A glutamate on one helix of a bacterial GTP cyclohydrolase stood out in the site this nanobody was designed against, because a whole run of binder residues in CDR2 made hydrogen bonds to it. Beside it, a binder phenylalanine lay among target helices, while CDR3 reached across to a neighboring strand.

Target sequence: MFVVIITYTKSLEIVDKYLAEHRAFLDEGYKKNCFVASGPKNPRVGGIIISQLKDKQQLETILSEDPYCIHQVADYKIMEFNPVKFHKDFASFI

Starting nanobody: EVQLLESGGGLVQPGGSLRLSCAASGFTSSDYGISWVRQAPGKGPEWVSGIGPFFGTIYYADSVQGRFTISRDNSKNTLYLQMNSLRAEDTAVYYCARGKIVFRGGKLLVRFEESRGQGTLVTVSS

In silico complex, binder last:
């Protein structure tokens, strides 16, 4: 399971040009069971994606389709963890 | 070995249309994104449009949005670029290229690498 940390490298005005396309990218990720949850950081300096994928290279390929990646308005950090404790309602994502 | 062959370029008047083709071989499209890139004389490469490898997401540069349409025929392993409402600024050699994912310095980058064809010249002249 992965935590993807997105950090904006451009102003919010520039990043928000691609927000609608970024949300469409996320919708495909949910539809194809790649993503569990996502949202903006607070404060809004980036975002987080939680991915149920098991293969880091597959996740990297998927993230390359993100408009924020294509238009170079964000940096990505990928952290892998093994969920050994979780809420019962989270079990379907493991 | 990866092989990409562009065709369909030519001389066209402003406001005209062209359709470019890229025949691909030597790789599966599911592993790589594929894109159109152009290079005008004396300028660096400019990304034009692409199709993502996994979601099939279609992207356009702001300069061509609404005028160009990218498509792919997976049965023929062929990428197309329909170019409408052409302008003098669209004059360039057009290449198809596959994207490579690079994780570098905490960044995830898509680079269009040396795996590109010979290109096809599009000239828009009044």
């Amino acid at each position: 399971m992965f935590v993807v940390i997105i950090t904006y490298t451009k102003s919010l005005e520039i990043v928000d040009k691609y927000l609608a396309e970024h949300r469409a990218f996320l919708d495909e990720g949910y539809k194809k069971n790649c993503f569990v949850a996502s949202g903006p950081k607070n404060p809004r300096v980036g975002g987080i994606i939680i991915s149920q994928l098991k293969d880091k290279q597959q996740l990297e390929t998927i993230l390359s389709e993100d408009p924020y990646c294509i238009h170079q308005v964000a940096d990505y950090k990928i952290m892998e963890f093994n969920p050994v404790k979780f809420h019962k309602d989270f079990a379907s994502f493991i | 070995e990866v092989q990409l062959l562009e065709s369909g370029g030519g001389l066209v008047q402003p406001g005209g249309s062209l359709r470019l083709s890229c025949a691909a071989s030597g790789f599966t499209s599911s592993d790589y994104g594929i894109s159109w890139v152009r290079q005008a004389p004396g300028k660096g490469p400019e990304w034009v449009s692409g199709i993502g490898p996994f979601f099939g997401t279609i992207y356009y540069a702001d300069s061509v949005q609404g005028r160009f349409t990218i498509s792919r025929d997976n049965s023929k392993n062929t990428l197309y670029l329909q170019m409408n409402s052409l302008r003098a600024e669209d004059t360039a050699v057009y290449y198809c290229a596959r994207g490579k994912i690079v994780f570098r310095g905490g960044k995830l980058l898509v680079r269009f690498e040396e795996s590109r064809g010979q290109g096809t010249l599009v000239t828009v002249s009044s």

All structures and outcomes here were predicted by a model, and none was tested in the laboratory. Residues are numbered sequentially along each chain, without an antibody scheme. Every change was made in the binder, and each mutant was built on and compared with the baseline, the best design up to that point.

The first mutant carried Leu108→Trp in CDR3, where the leucine rested against target Glu60, Leu63, Cys69 and Tyr76. It was a poorer predicted binder. The model could not place it confidently, but a plausible reading is that the rigid indole was too large for a hollow that accommodated leucine.

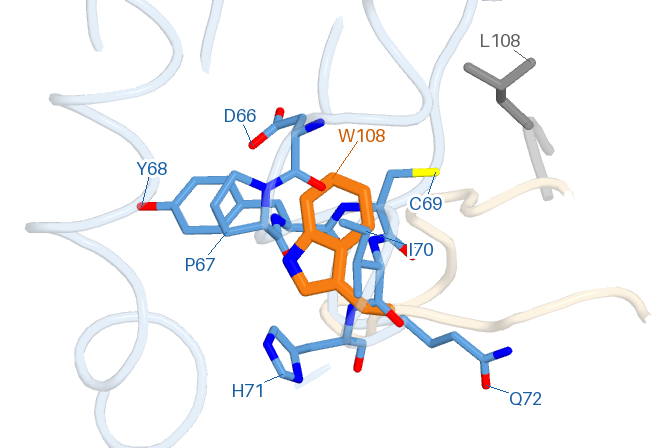
Leu108→Trp laid onto the baseline pose near target Pro67, Cys69 and Gln72, with the old side chain gray, the new one orange and target residues blue. Only one of the repeated predictions is pictured each time, with dashes for its possible hydrogen bonds; the text goes by what most predictions agree on, which may be fewer bonds.

Next, Phe54→His was paired with Leu108→Pro. Phe54, in CDR2, touched target Ile62 and made a backbone hydrogen bond to Glu65, the target's central glutamate. The pair was predicted to impair binding, and no reliable pose emerged. Histidine is more polar than phenylalanine, and proline removes a backbone NH, so either could have been responsible.

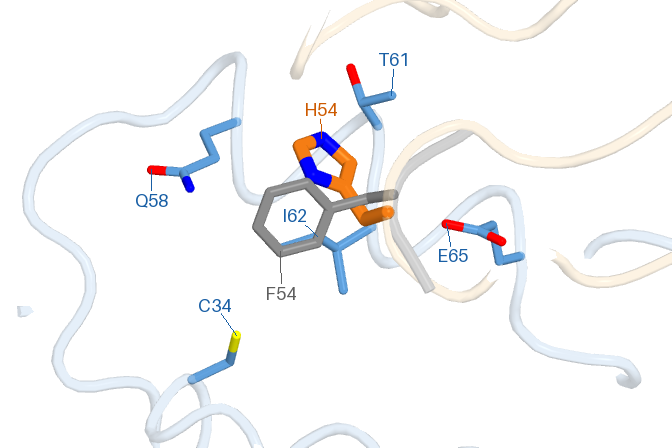
Phe54→His beside target Gln58, Thr61, Ile62 and Glu65.

Phe54→Asp replaced the same ring, together with Gly106→Arg at a glycine that grazed target Asp75 and Tyr76. The modelled interaction became much weaker, with no dependable pose. Aspartate may have sacrificed nonpolar contact while bringing negative charge near target Glu65, and arginine may have strained the CDR3 loop.

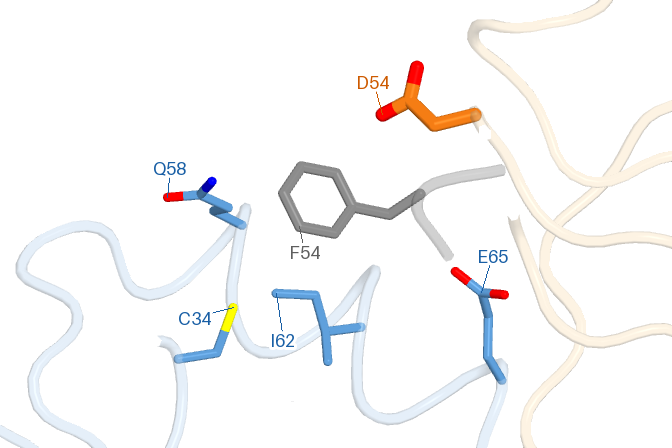
Phe54→Asp laid onto the baseline pose, with target Cys34, Gln58, Ile62 and Glu65.

Phe55→His altered a ring surrounded by target Phe25, Glu28, Gly29, Lys32, Cys34, Ile62 and Glu65. This single change was predicted to diminish binding sharply. The histidine's contacts remained uncertain, but the pocket probably needed a large nonpolar ring: burying imidazole is costly unless its nitrogens find hydrogen-bond partners.

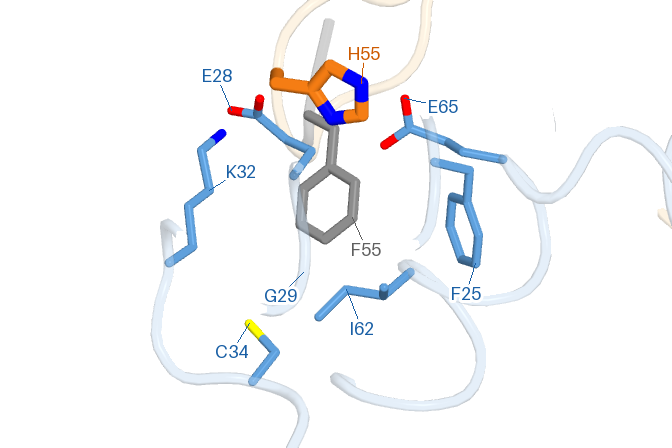
Phe55→His among target Phe25, Glu28, Lys32, Cys34 and Ile62.

Gly52→Lys and Val110→Gln changed residues that only brushed target Glu65 and Ser64, respectively. By the model, this mutant was less likely to bind, and its placement was unclear. Lysine might have attracted the glutamate, but perhaps there was no room for a long side chain where glycine had been.

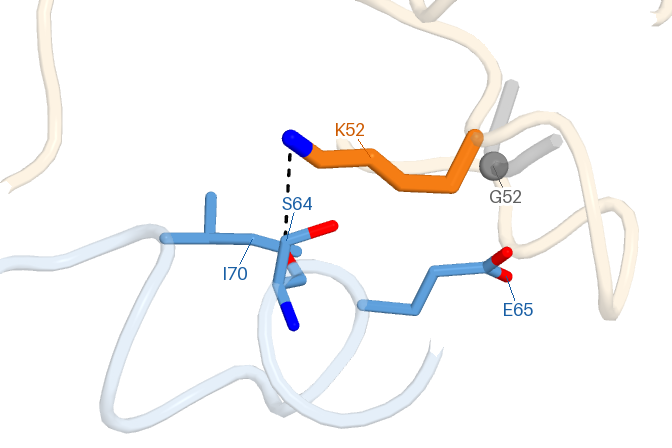
Gly52→Lys near target Ser64, Glu65 and Ile70.

Lys107→Glu reversed the charge of a CDR3 residue lying against target Asp75. The modelled interaction weakened. Without a trustworthy pose, repulsion between the two carboxylates was the simplest inference.

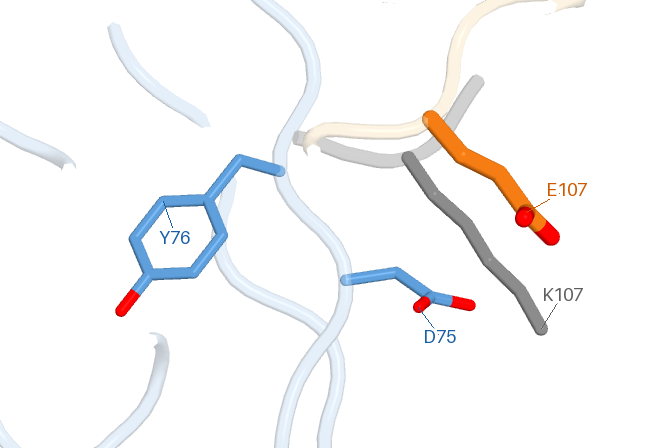
Lys107→Glu beside target Asp75 and Tyr76.

Thr57→Glu came with Ile101→Leu. The threonine bonded to target Glu65 through both backbone and side chain, and the isoleucine lay on target Glu60, Thr61 and Ser64. The result was a far poorer predicted binder that could not be positioned with confidence. Replacing a hydroxyl donor with an acid next to Glu65 was the likelier cause, although the leucine was not tested separately.

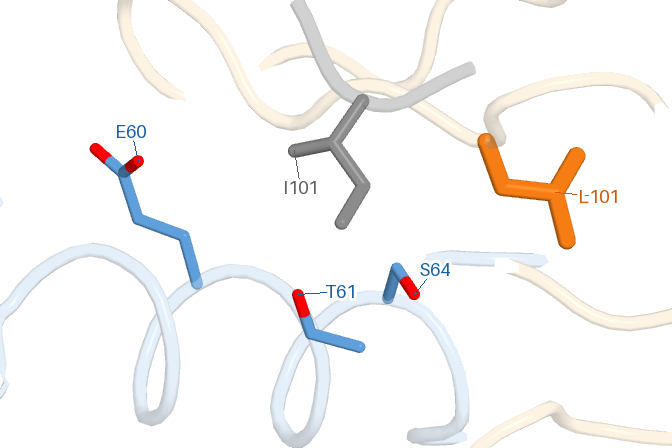
Ile101→Leu against target Glu60, Thr61 and Ser64.

Still on the starting design, Gly33→Pro in CDR1 was combined with Phe54→Tyr. The glycine had no persistent target contact, while the phenylalanine met target Ile62 and Glu65. This mutant was predicted to improve binding, and both changes entered the baseline. Tyr54 lay against target Gln58, Thr61 and Ile62 and made a backbone hydrogen bond to Lys32. In CDR3, Leu108 gained a backbone hydrogen bond to target Gln72, which binder Leu109 now touched too. Tyrosine may have suited this partly polar rim, and Pro33, still without steady contact, may have stiffened its loop, but their contributions could not be separated.

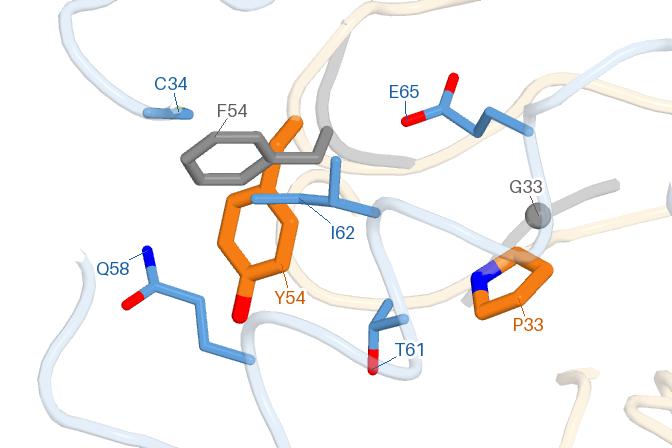
Phe54→Tyr and Gly33→Pro with target Gln58, Thr61, Ile62 and Glu65.

In this baseline, Lys107 formed a salt bridge with target Asp75, and binder Arg111 had no regular partner on the target. Lys107→Tyr with Arg111→Leu was predicted to impair binding severely. Tyr107 still touched Asp75, but the salt bridge was gone, as were Leu108's links to target Ser64 and Gln72 and Tyr54's contact with target Gln58. Removing two positive charges near an acidic surface may have added to the cost.

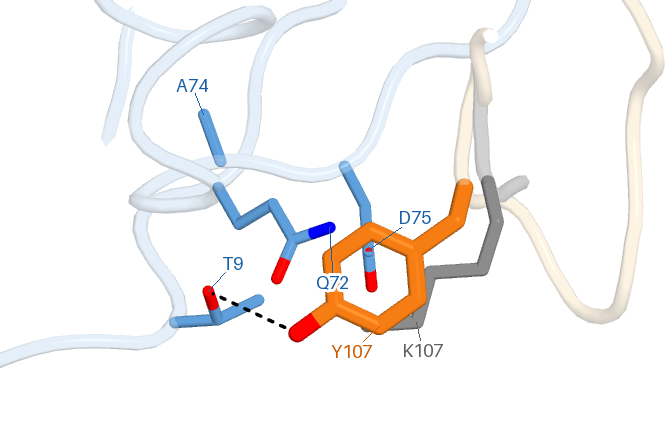
Lys107→Tyr near target Thr9, Gln72, Ala74 and Asp75.

Lys107→Tyr was then coupled with Glu113→Ile, at another position lacking steady target contact. This made a poorer predicted binder. The tyrosine again rested on target Asp75, while binder Leu108 and Leu109 lost their hold on target Gln72, suggesting that the loop had shifted.

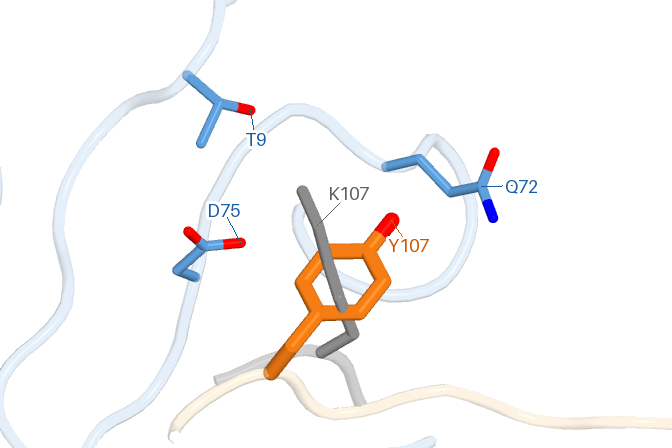
Lys107→Tyr with target Thr9, Gln72 and Asp75.

Leu108→Arg and Leu109→Ile changed both of the residues that engaged target Gln72; Leu108 also sat against target Leu63, Ser64 and Cys69. The model rated binding less likely. Arg108 kept only Ser64 and Cys69, Ile109 made no lasting contact, and Tyr54 lost its bond to target Lys32. A charged group probably fitted poorly into this nonpolar patch.

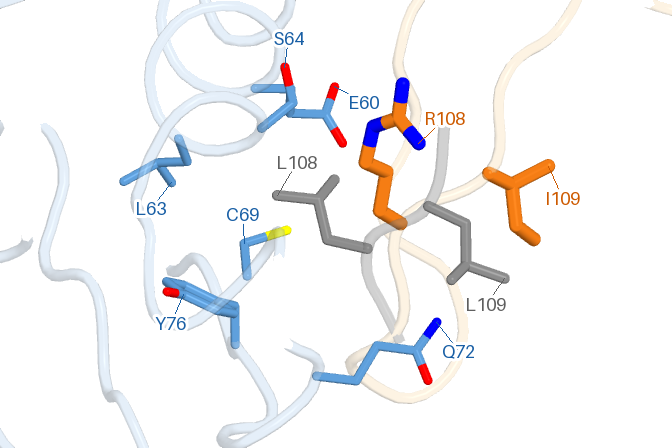
Leu108→Arg and Leu109→Ile near target Leu63, Ser64, Cys69 and Gln72.

Leu108→Arg was also made alone, replacing the same leucine. It was predicted to diminish binding. Arginine again touched target Ser64 and Cys69 without Leu63 or the Gln72 bond. This change was therefore enough to do harm, consistent with a preference for a compact hydrophobic side chain.

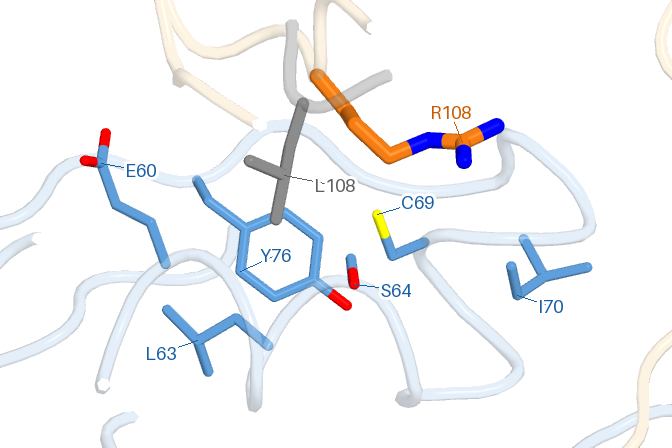
Leu108→Arg among target Glu60, Leu63, Ser64, Cys69 and Tyr76.

Gly56→Tyr added a ring to a CDR2 residue whose contact was a backbone hydrogen bond to target Glu65. The modelled interaction grew stronger, and Tyr56 was kept. The backbone bond persisted, and the ring found no target partner, but Tyr54 gained a hydrogen bond to target Gln58 and Ile101 regained contact with target Ser64. Any benefit was probably indirect, through the shape of the loop.

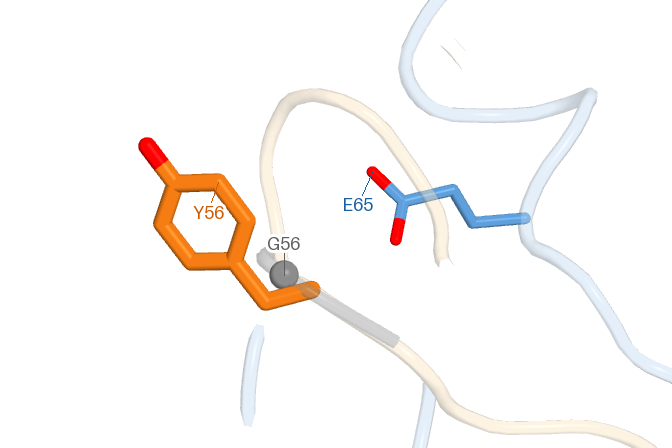
Gly56→Tyr beside target Glu65.

The following mutant joined Lys107→Tyr, at the salt bridge to target Asp75, with Leu109→Ile, at a residue now only skimming target Cys69 and Gln72. It was far less likely to bind, by the model. Tyr107 lay on Asp75, Ile109 had no stable contact, and Leu108's bond to Gln72 disappeared. Isoleucine branches close to the backbone and may have disturbed its neighbor, compounding the lost charge pair.

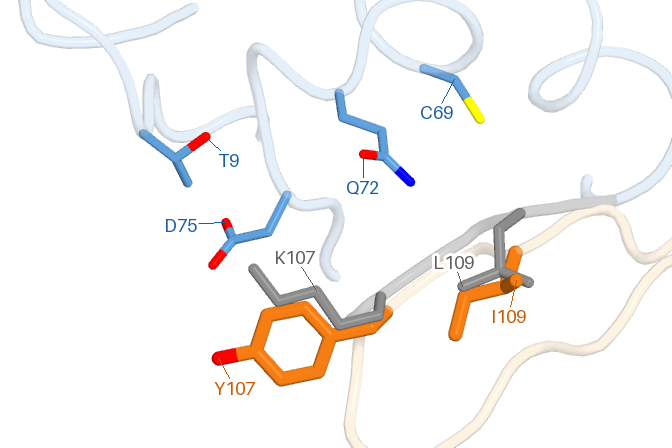
Lys107→Tyr and Leu109→Ile with target Thr9, Cys69, Gln72 and Asp75.

Ile101→Val trimmed one carbon from a side chain resting on target Thr61 and Ser64. The mutant was a poorer predicted binder. Valine kept both partners, while Tyr54 lost its hydrogen bond to target Gln58 and Leu108 picked up target Glu60. The smaller residue may have let the binder settle differently against the helix.

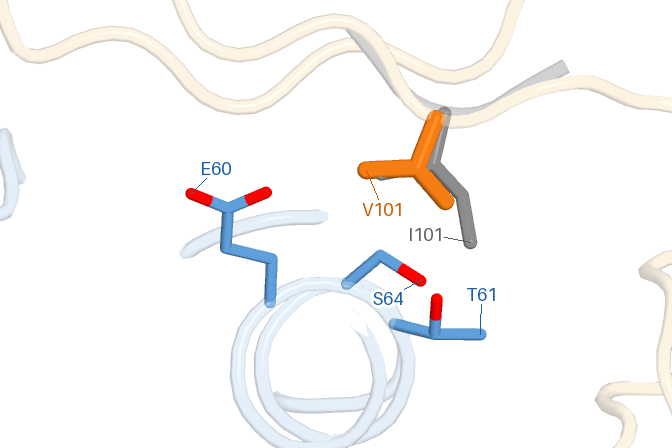
Ile101→Val against target Glu60, Thr61 and Ser64.

Ser29→Phe, at a CDR1 position with no steady target contact, was combined with Lys107→Tyr, again replacing the partner of target Asp75. Together they were predicted to boost binding, and both were carried forward. Binder Phe29 made no regular contact, Tyr107 only grazed target Gln72 and Asp75, and a few contacts elsewhere were lost, so the contacts did not explain the gain. Unlike the earlier Tyr107 mutants, however, this one preserved the bond from Leu108 to Gln72.

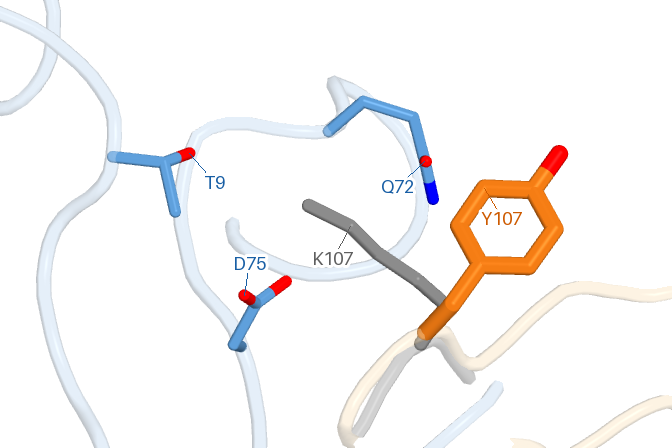
Lys107→Tyr beside target Thr9, Gln72 and Asp75.

Leu108→Arg and Leu109→Ile returned on this baseline, where Leu108 touched target Leu63, Cys69 and Tyr76 and bonded to Gln72, and Leu109 made only glancing contact. The modelled interaction became far weaker, and no convincing pose was found. Loss of the hydrophobic fit at position 108 was again a likely contributor.

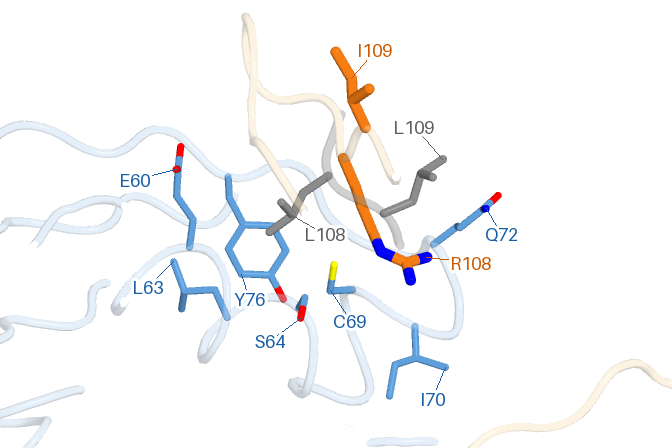
Leu108→Arg and Leu109→Ile among target Leu63, Cys69, Gln72 and Tyr76.

Another mutant combined Leu108→Arg at that same patch with Ile101→Val, where the isoleucine now touched only target Thr61. It was a much poorer predicted binder. Arg108 had no sustained contact, and Val101 met target Ser64 and made a backbone hydrogen bond to target Gln57. The backbone pairing with target Tyr76 passed from binder Gly106 to Tyr107, suggesting that CDR3 had slipped along the strand.

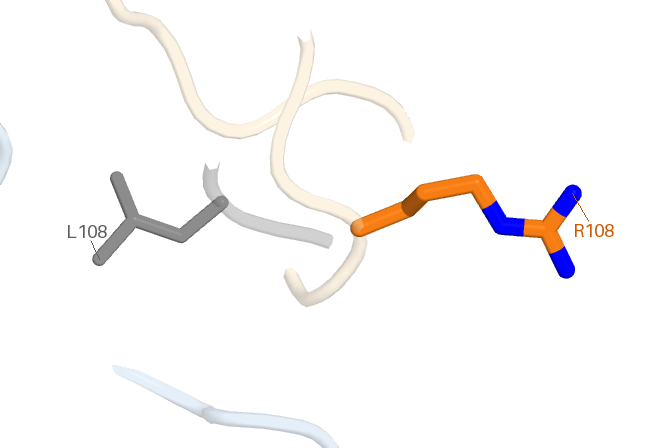
Leu108→Arg with the baseline binder laid onto the mutant's pose, and no target residue near enough to draw.

Tyr56→Gly, at the backbone bond to target Glu65, was paired with Phe103→Val, whose ring lay on target Glu60, Tyr76 and Ile78. The changes were predicted to impair binding. Gly56 retained its bond, but Val103 reached only Glu60, and Leu108 lost target Cys69. Valine was probably too short to cover the strand, although undoing the earlier gain at position 56 could also account for the result.

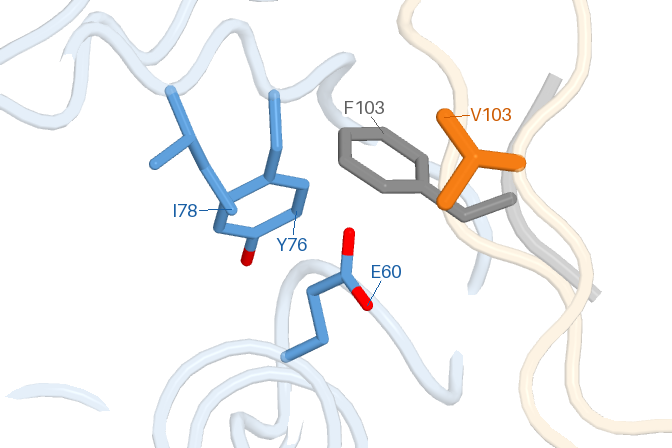
Phe103→Val near target Glu60, Tyr76 and Ile78.

The best design overall carried Ser29→Phe, Gly33→Pro, Phe54→Tyr, Gly56→Tyr and Lys107→Tyr. It was a far better predicted binder than the starting nanobody, with an interface modelled at moderate confidence.

Final nanobody: EVQLLESGGGLVQPGGSLRLSCAASGFTFSDYPISWVRQAPGKGPEWVSGIGPYFYTIYYADSVQGRFTISRDNSKNTLYLQMNSLRAEDTAVYYCARGKIVFRGGYLLVRFEESRGQGTLVTVSS

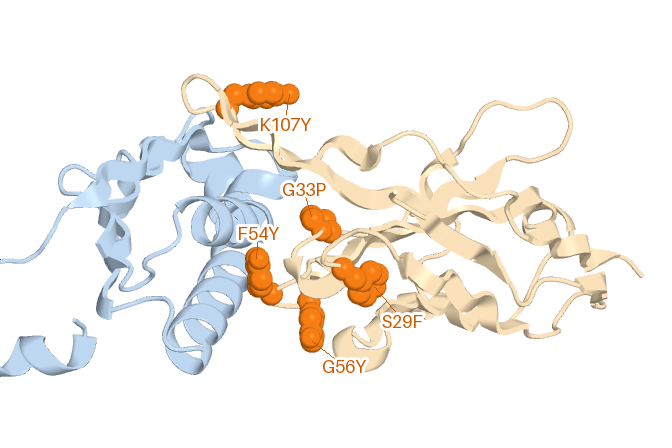
The whole final complex, with the target pale blue, the binder pale orange and the changed side chains as orange spheres.

Against this target, the predictions favored two hydrophobic anchors supported by hydrogen bonds. In CDR2, Phe55 filled the pocket around target Phe25, Cys34 and Ile62, while binder residues 54 to 57 made backbone hydrogen bonds to target Glu65, joined by the Thr57 hydroxyl. Tyrosine was preferred to glycine at position 56, and Tyr54 was favored in combination with Pro33, both finally resting on target Thr61. In CDR3, the preferred arrangement had Leu108 against target Leu63, Cys69 and Tyr76 with its backbone bond to Gln72 intact, Ile101 on the helix, and Phe103 and Gly106 along the strand. Position 107 depended on context, with tyrosine favored over lysine only alongside Phe29.

The predictions argued against histidine at binder position 55, arginine or tryptophan at 108, a shorter side chain at 101, and an acid at 107 facing target Asp75. Acids at 54 or 57, near target Glu65, also looked best avoided, though that evidence came only from paired changes.